The target was Activator of Hsp90 ATPase homologue 1/2-like C-terminal domain-containing protein from Bacteroidota, or possibly one domain of it, with the sequence: MTNNIGLTKDAGWQFGVRKTLPMKLETLWETFFSDRGLPYWNEGIDEDFSTFKEYSHIRTKWRHKDFTEDANLQIRFIPSKNKDKTTISFHVDKLKNESQREVAGKYWSKVIEDLKLLLET

The starting binder was a nanobody of 119 residues: QVQLQESGGGLVQPGGSLRLSCAASGFTSVLYRMSWVRQAPGEGREWVSTIILITGKIYYADSVKGRFTIARDNVKNTLYLLMDSLKSDDTAVYYCARQRLFNEEEDYWGQGTQVTVSS

Co-folded model of the target and the binder:
Amino acid sequence: MTNNIGLTKDAGWQFGVRKTLPMKLETLWETFFSDRGLPYWNEGIDEDFSTFKEYSHIRTKWRHKDFTEDANLQIRFIPSKNKDKTTISFHVDKLKNESQREVAGKYWSKVIEDLKLLLET
Amino acid sequence: QVQLQESGGGLVQPGGSLRLSCAASGFTSVLYRMSWVRQAPGEGREWVSTIILITGKIYYADSVKGRFTIARDNVKNTLYLLMDSLKSDDTAVYYCARQRLFNEEEDYWGQGTQVTVSS
Repeated sequence: MTNNIGLTKDAGWQFGVRKTLPMKLETLWETFFSDRGLPYWNEGIDEDFSTFKEYSHIRTKWRHKDFTEDANLQIRFIPSKNKDKTTISFHVDKLKNESQREVAGKYWSKVIEDLKLLLET
Repeated sequence: QVQLQESGGGLVQPGGSLRLSCAASGFTSVLYRMSWVRQAPGEGREWVSTIILITGKIYYADSVKGRFTIARDNVKNTLYLLMDSLKSDDTAVYYCARQRLFNEEEDYWGQGTQVTVSS
């Protein structure tokens, strides 16, 4: 099949993972961007964000230790309508092939599970 | 309220060493860079060193590279500048600064600590 699920013309191979957490946007955002949250997600991150929208989303380069090139990363925070929950979403694109997509998928799925444990205790 | 308080300055002979401290309080976000900036008598401010909190990347001015070391203790929220092989040209008031990483210019500065290198 020539149409792979993770591939687009402009973005290359990509994936996304998200999780809804029982906390307000401000709490999730502020913990994520604190010394408490930082070690769970910051490895391989380029600090020169191409997009930064406070309490909303960021876009930057990201590279897994097994990659030779950067991928694109978006982290988005989406509050529920009644604001008692917030979804954190990780989206990665510009991956070179399906193997890199699988590596990135496992990586960010682990990050989100570890963050869940941190934030729920 | 954000507060930055420098300490550790003093009089030292050429070739000597000092450690400056900047006690920081009033913020928990890592969306900042923290810097040391110095001002010699009658001169403008000169950037010395920066640490990017989100990645830990460190930058030095050419004039201090190899002699000065910036470090941060995130438990104490304290920024350090370890100065070795001091020269008379390093004589200045040293300021700690915190700047937003993105979007908004929001600069906080300490009061400064005097470093004097004299024989």

The site combined hydrophobic target residues (F33, L38 and W41 in helices, F49 in a loop and F52 on a strand) with the acidic loop residues D35, E47 and D48. The nanobody met it with all three complementarity-determining regions (CDRs), while its framework residues R72 and N74 touched target D35. Numbering runs sequentially along each chain and follows no antibody scheme. All structures and outcomes described here were predicted by computation, and none came from an assay.

Each trial was built on the best design so far, called the current lead, and compared with it. Trial 1 made L31W in CDR1 of the starting binder, where the leucine lay against target F33 and F52. The variant ranked far lower. It could not be placed reliably on the target, perhaps because tryptophan was too large for the space beside those rings.

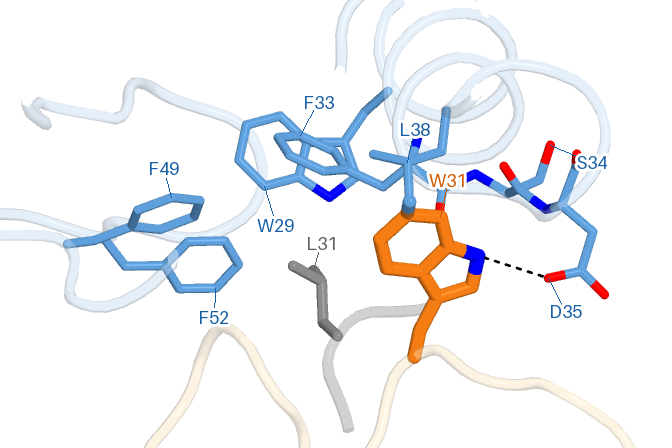
L31W is shown near target F33, F49 and F52, with the old side chain gray, the new one orange and target residues blue. Throughout, dashed lines are the polar contacts of just the one model drawn; the discussion ignores those that don't recur across predictions.

Trial 2 combined T55S+F102G. Binder T55 in CDR2 had touched target E47, and F102 in CDR3 had rested on target F49 and F52. Predicted affinity decreased sharply, and no dependable binding mode emerged. Stripping the side chain from a hydrophobic contact was a plausible cause, though the two mutations were not separated.

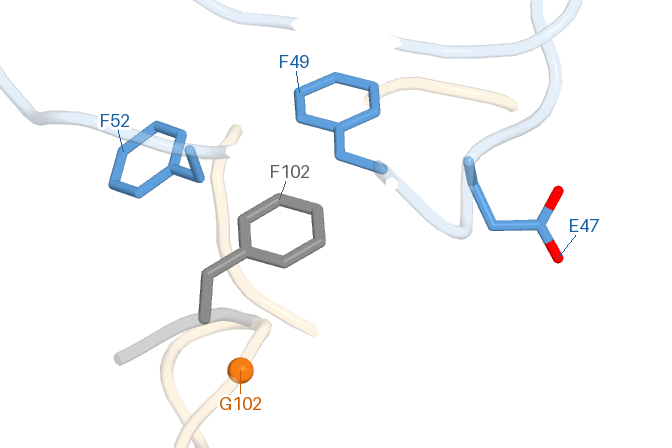
F102G is overlaid on the earlier design's pose, beside target E47, F49 and F52.

In trial 3, I54G removed a CDR2 side chain that contacted target F33, W41, E47 and F49, at a position that also made a backbone hydrogen bond to target N42. This design ranked far below the current lead, and its placement was uncertain. Glycine probably left a gap among the aromatic residues and may have loosened the loop.

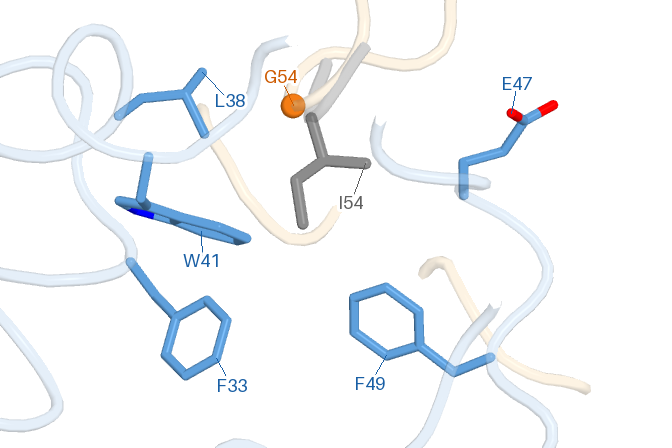
I54G is overlaid on the earlier design's pose, among target F33, W41, E47 and F49.

Trial 4 tested L31F, exchanging the leucine beside target F33 and F52 for phenylalanine. A large decrease in predicted affinity followed, with no reliable model of the complex. Aromatic rings often pack well together, but this one may have been too broad and rigid for the available space.

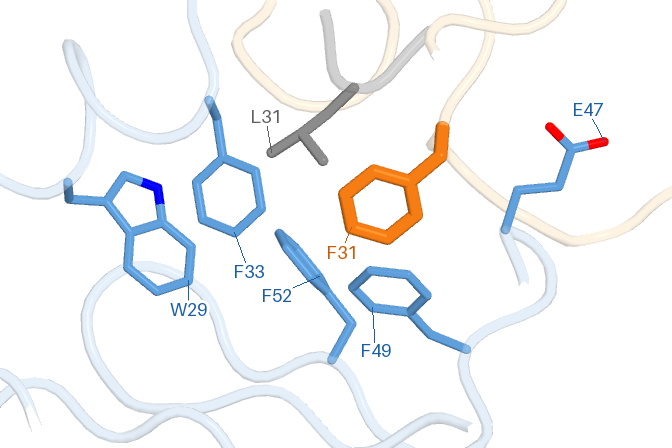
L31F is shown with target W29, F33, F49 and F52.

Trial 5 introduced I52L in CDR2, where the isoleucine leaned against target E47. The variant ranked lower. Leucine touched the same glutamate, so the contacts did not explain the difference.

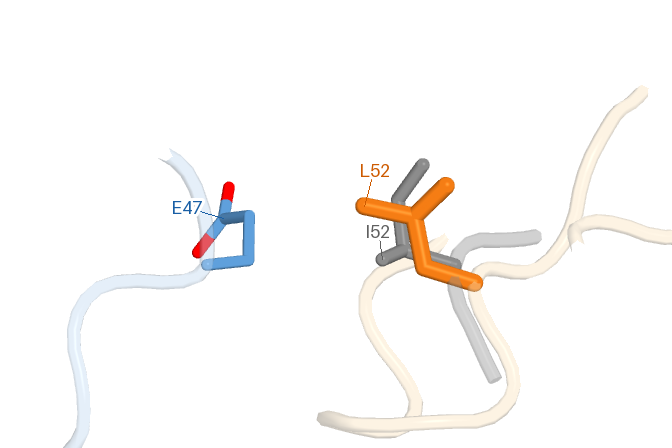
I52L is shown beside target E47.

Trial 6 replaced the same isoleucine, next to target E47, through I52S. Predicted affinity increased, and the variant became the current lead. Binder S52 and T55 now both formed hydrogen bonds to E47, and binder R33 gained a salt bridge to target D48, while binder K57 lost its packing and salt bridge with E47. A small hydroxyl side chain probably suited the carboxylate better than either isoleucine or leucine, which can screen a charge from water but offer it no hydrogen bond in return.

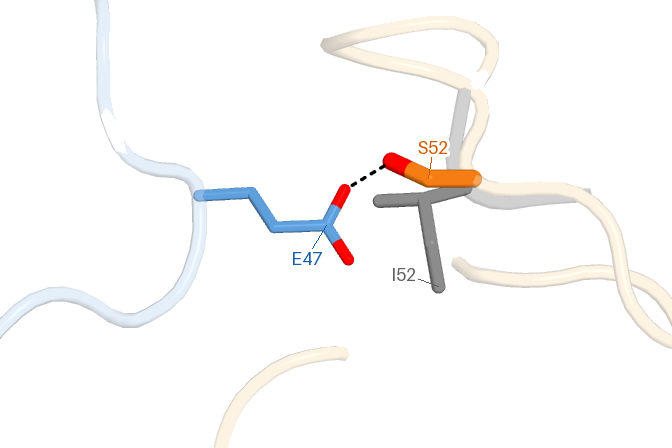
I52S is shown beside target E47.

Trial 7 applied S52W+F102L to this lead, altering the serine bonded to target E47 and the phenylalanine against target F49 and F52. The pair ranked far lower and gave no trustworthy pose. Tryptophan may have crowded the polar contacts around E47, but this trial alone could not apportion the loss.

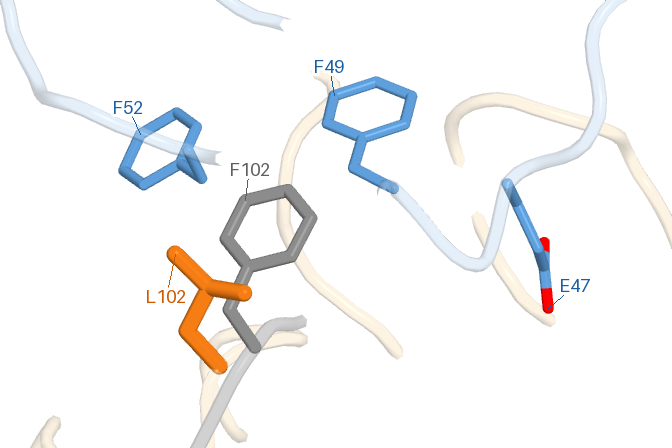
F102L is overlaid on the earlier design's pose, near target E47, F49 and F52.

Trial 8 made V30P+F102I. Binder V30 in CDR1 had touched target F33, S34, D35 and L38 and shared a main-chain hydrogen bond with F33, while binder F102 met target F49 and F52. Predicted affinity decreased greatly, leaving the binding mode unresolved. Proline lacks an amide hydrogen and restricts the backbone, so it could have disrupted the main-chain pairing, although F102I may also have contributed.

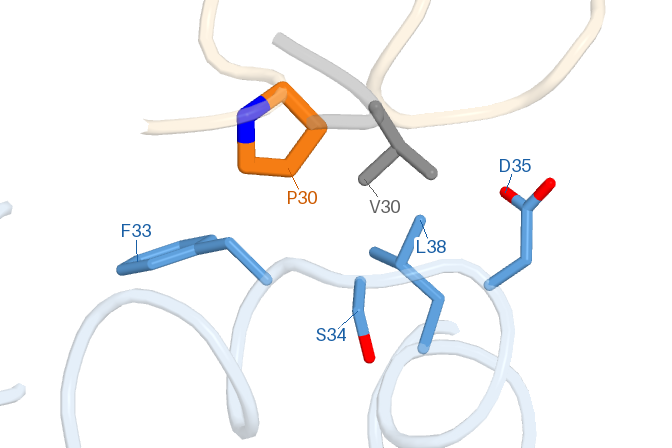
V30P is shown with target F33, S34, D35 and L38.

In trial 9, S29Y+F102K changed a CDR1 serine that only grazed target F33, together with the ring resting on target F49 and F52. The design ranked far lower, and no convincing complex was obtained. Placing a charged lysine on an aromatic patch was a likely penalty, and the added bulk of tyrosine was a possible one.

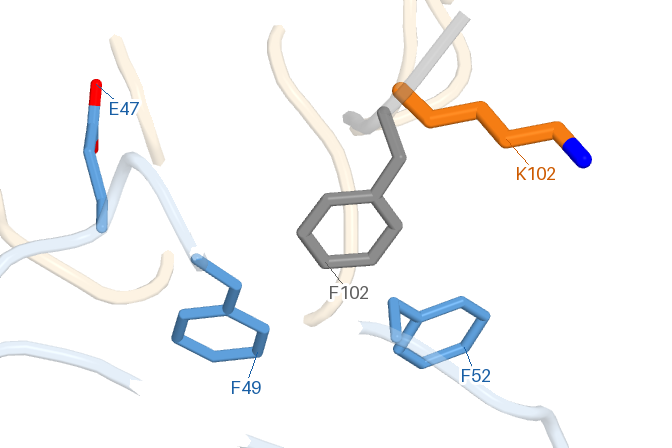
F102K is overlaid on the earlier design's pose, beside target E47, F49 and F52.

Trial 10 tested T55S+F102P. The threonine had both touched and hydrogen-bonded to target E47, and the phenylalanine had covered target F49 and F52. Predicted affinity decreased steeply. The new contacts could not be assigned, but proline may have bent CDR3 away from its partners, and the serine's share was unknown.

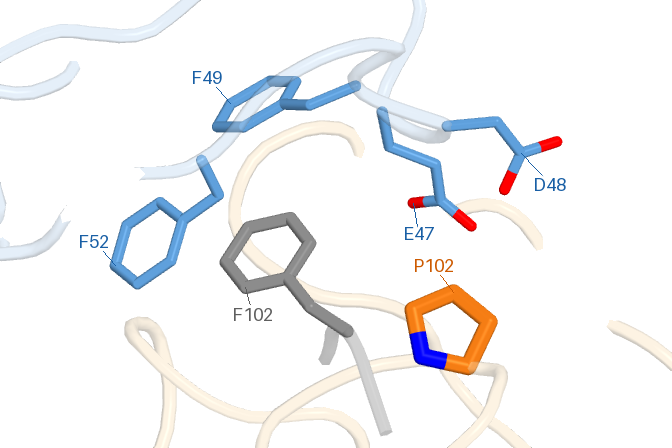
F102P is overlaid on the earlier design's pose, with target E47, D48, F49 and F52.

Trial 11 made the single mutation T55K at the threonine bonded to target E47. It ranked far below the current lead and had no well-defined pose. Although lysine complements glutamate in charge, its long, flexible chain probably could not reproduce the close hydrogen bond of threonine.

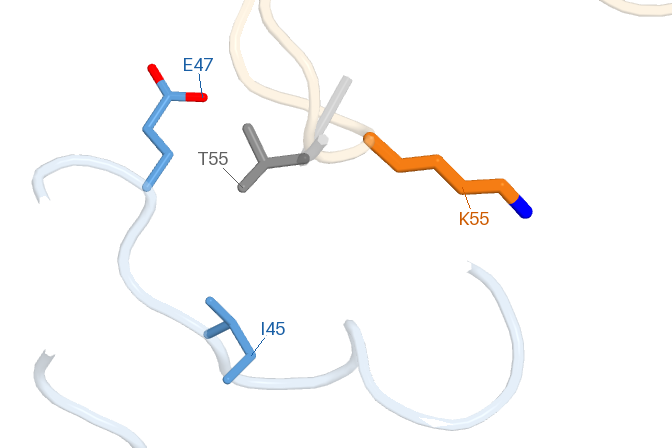
T55K is overlaid on the earlier design's pose, near target I45 and E47.

Trial 12 paired two CDR1 mutations, V30I+R33Y. The valine had sat against target F33, S34, D35 and L38, and the arginine had formed salt bridges with target E47 and D48. The result was a large decrease in predicted affinity, with the binder's position left in doubt. Loss of the positive charge, crowding by the larger isoleucine, or both could have been responsible.

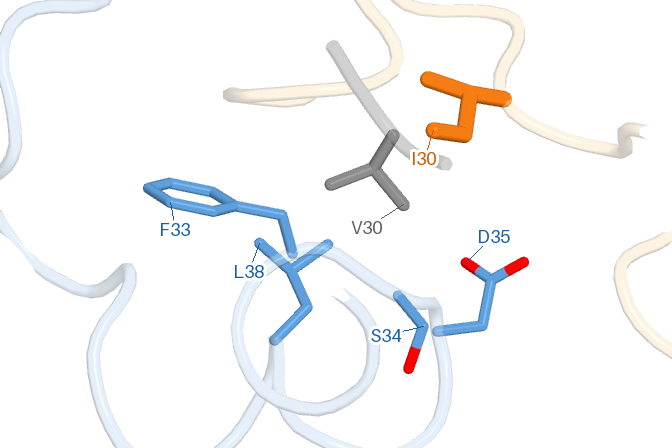
V30I is overlaid on the earlier design's pose, with target F33, S34, D35 and L38.

In trial 13, L31I swapped the leucine against target F33 and F52 for its isomer. The variant ranked far lower. Isoleucine still reached both rings, so the contacts alone gave no explanation. Taken with L31W and L31F, the result suggested that this position depended on the particular shape of leucine, which branches farther from the backbone than isoleucine does.

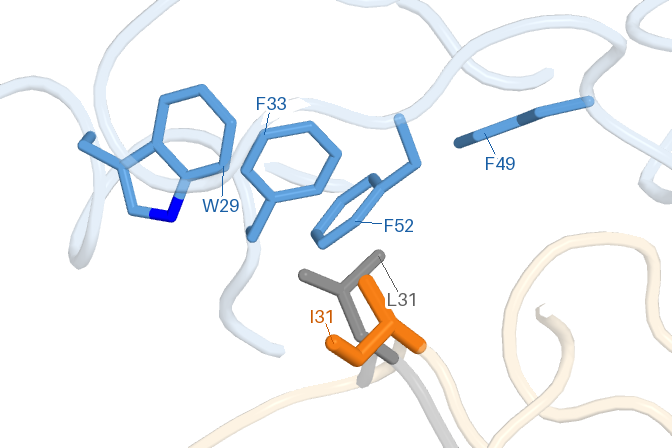
L31I is shown with target W29, F33, F49 and F52.

Trial 14 introduced R100F+L101I in CDR3. Binder R100 had paired with target E54 in the starting design but had no stable partner in the current lead, and binder L101 only brushed target E47. The variant ranked higher, and both mutations were carried forward with I52S. F100 lay against target F52, while I101 lightly touched target E47 and F49. Wider coverage of the aromatic patch was a likely reason, though neither mutation was tested alone.

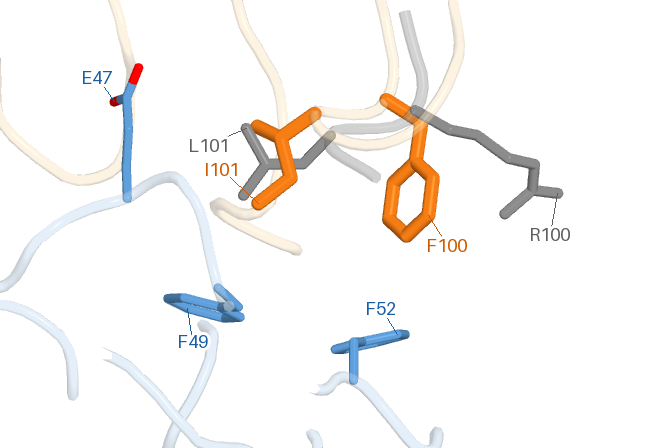
R100F+L101I is shown with target E47, F49 and F52.

Trial 15 made R33H+F102I, replacing the arginine paired with target E47 and D48 and the phenylalanine on target F49 and F52. Predicted affinity decreased. Binder I102 kept both aromatic partners, and binder H33 touched and hydrogen-bonded to E47, but the salt bridges were gone. A mostly neutral histidine may have served the acidic loop less well, although a cost from isoleucine could not be excluded.

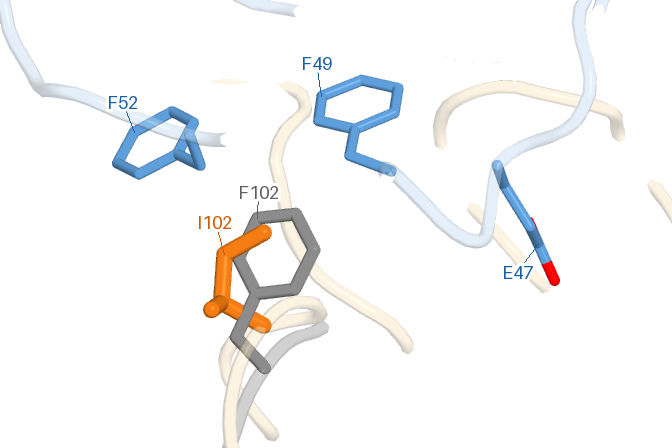
F102I is shown beside target E47, F49 and F52.

Trial 16 tested I54Y. In the current lead, this isoleucine contacted target E47 and F49 and retained its backbone hydrogen bond to target N42. The design ranked lower. Tyrosine reached target L38, N42, E47 and F49 and hydrogen-bonded to N42, and binder K57 regained its salt bridge to E47. However, binder R33 lost its salt bridges to E47 and D48, and binder S52 lost its hydrogen bond to E47. The larger ring appeared to make its own contacts at the expense of the neighbouring polar network.

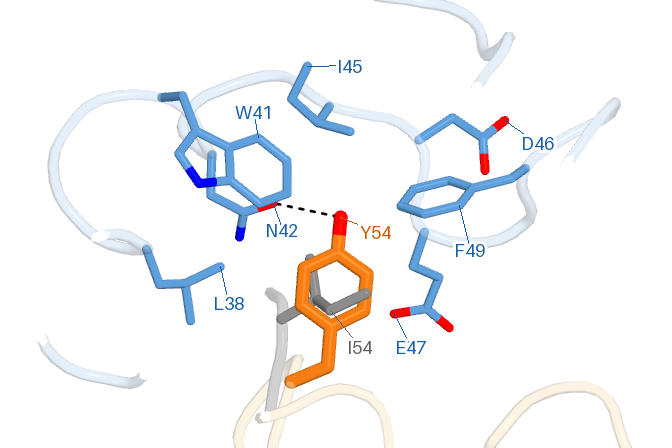
I54Y is shown among target L38, W41, N42, E47 and F49.

Trial 17 applied T55S+F102G to the current lead, in which T55 was bonded to target E47 and F102 lay on target F49 and F52. As in trial 2, predicted affinity decreased sharply. This time the contacts could be read: S55 preserved the packing and hydrogen bond with E47, whereas G102 made no lasting contact. That pointed to the missing side chain at position 102 as the likelier cause, without proving the serine harmless.

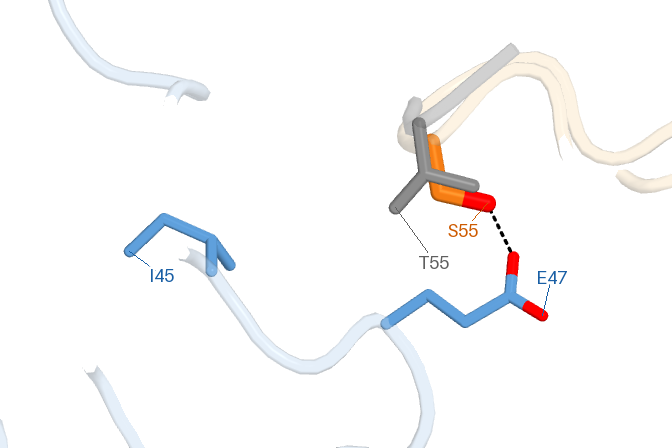
T55S is shown near target I45 and E47.

Trial 18 made F102L alone, at the ring that contacted target F49 and F52. The variant ranked higher and became the current lead. Leucine kept both partners and also touched target D48, perhaps because its smaller side chain settled more easily beside binder F100 and I101. The result cast suspicion on S52W for the loss in trial 7, although CDR3 had changed in the meantime.

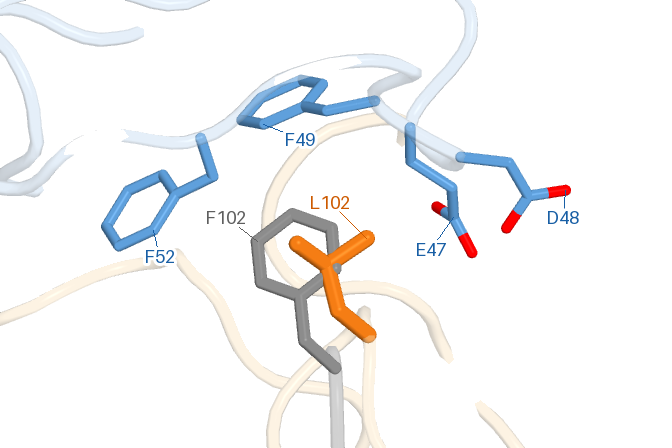
F102L is shown with target E47, D48, F49 and F52.

The best design overall carried I52S+R100F+L101I+F102L. It ranked far higher than the starting binder, and its interface was modelled with confidence. Its sequence was: QVQLQESGGGLVQPGGSLRLSCAASGFTSVLYRMSWVRQAPGEGREWVSTISLITGKIYYADSVKGRFTIARDNVKNTLYLLMDSLKSDDTAVYYCARQFILNEEEDYWGQGTQVTVSS

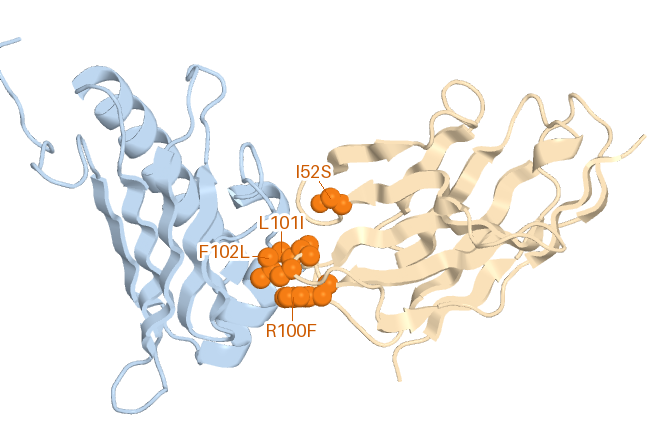
The whole final complex is shown with the target pale blue, the binder pale orange and the side chains that differ from the start as orange spheres.

Overall, the predictions favored a binder that covered the target's aromatic patch with closely fitting hydrophobic side chains. Binder V30 lay against target F33 and paired with its backbone, L31 met target F33, F49 and F52, and I54 met target W41 and F49. In CDR3, F100, I101 and L102 together covered target F49 and F52. The acidic loops were best served by polar partners: short hydroxyl side chains at binder positions 52 and 55 for target E47, binder R33 for target E47 and D48, and the unvaried framework residues R72 and N74 for target D35.

The predictions disfavored aromatic residues or isoleucine at binder position 31, glycine or tyrosine at 54, hydrophobic bulk at 52 and lysine at 55. Evidence from paired mutations, which was less certain, also argued against replacing binder V30 or R33 and against glycine, proline, lysine or isoleucine at 102. Against this target, higher predicted affinity went with matching the shape of the aromatic surface while leaving the polar network around target E47 intact.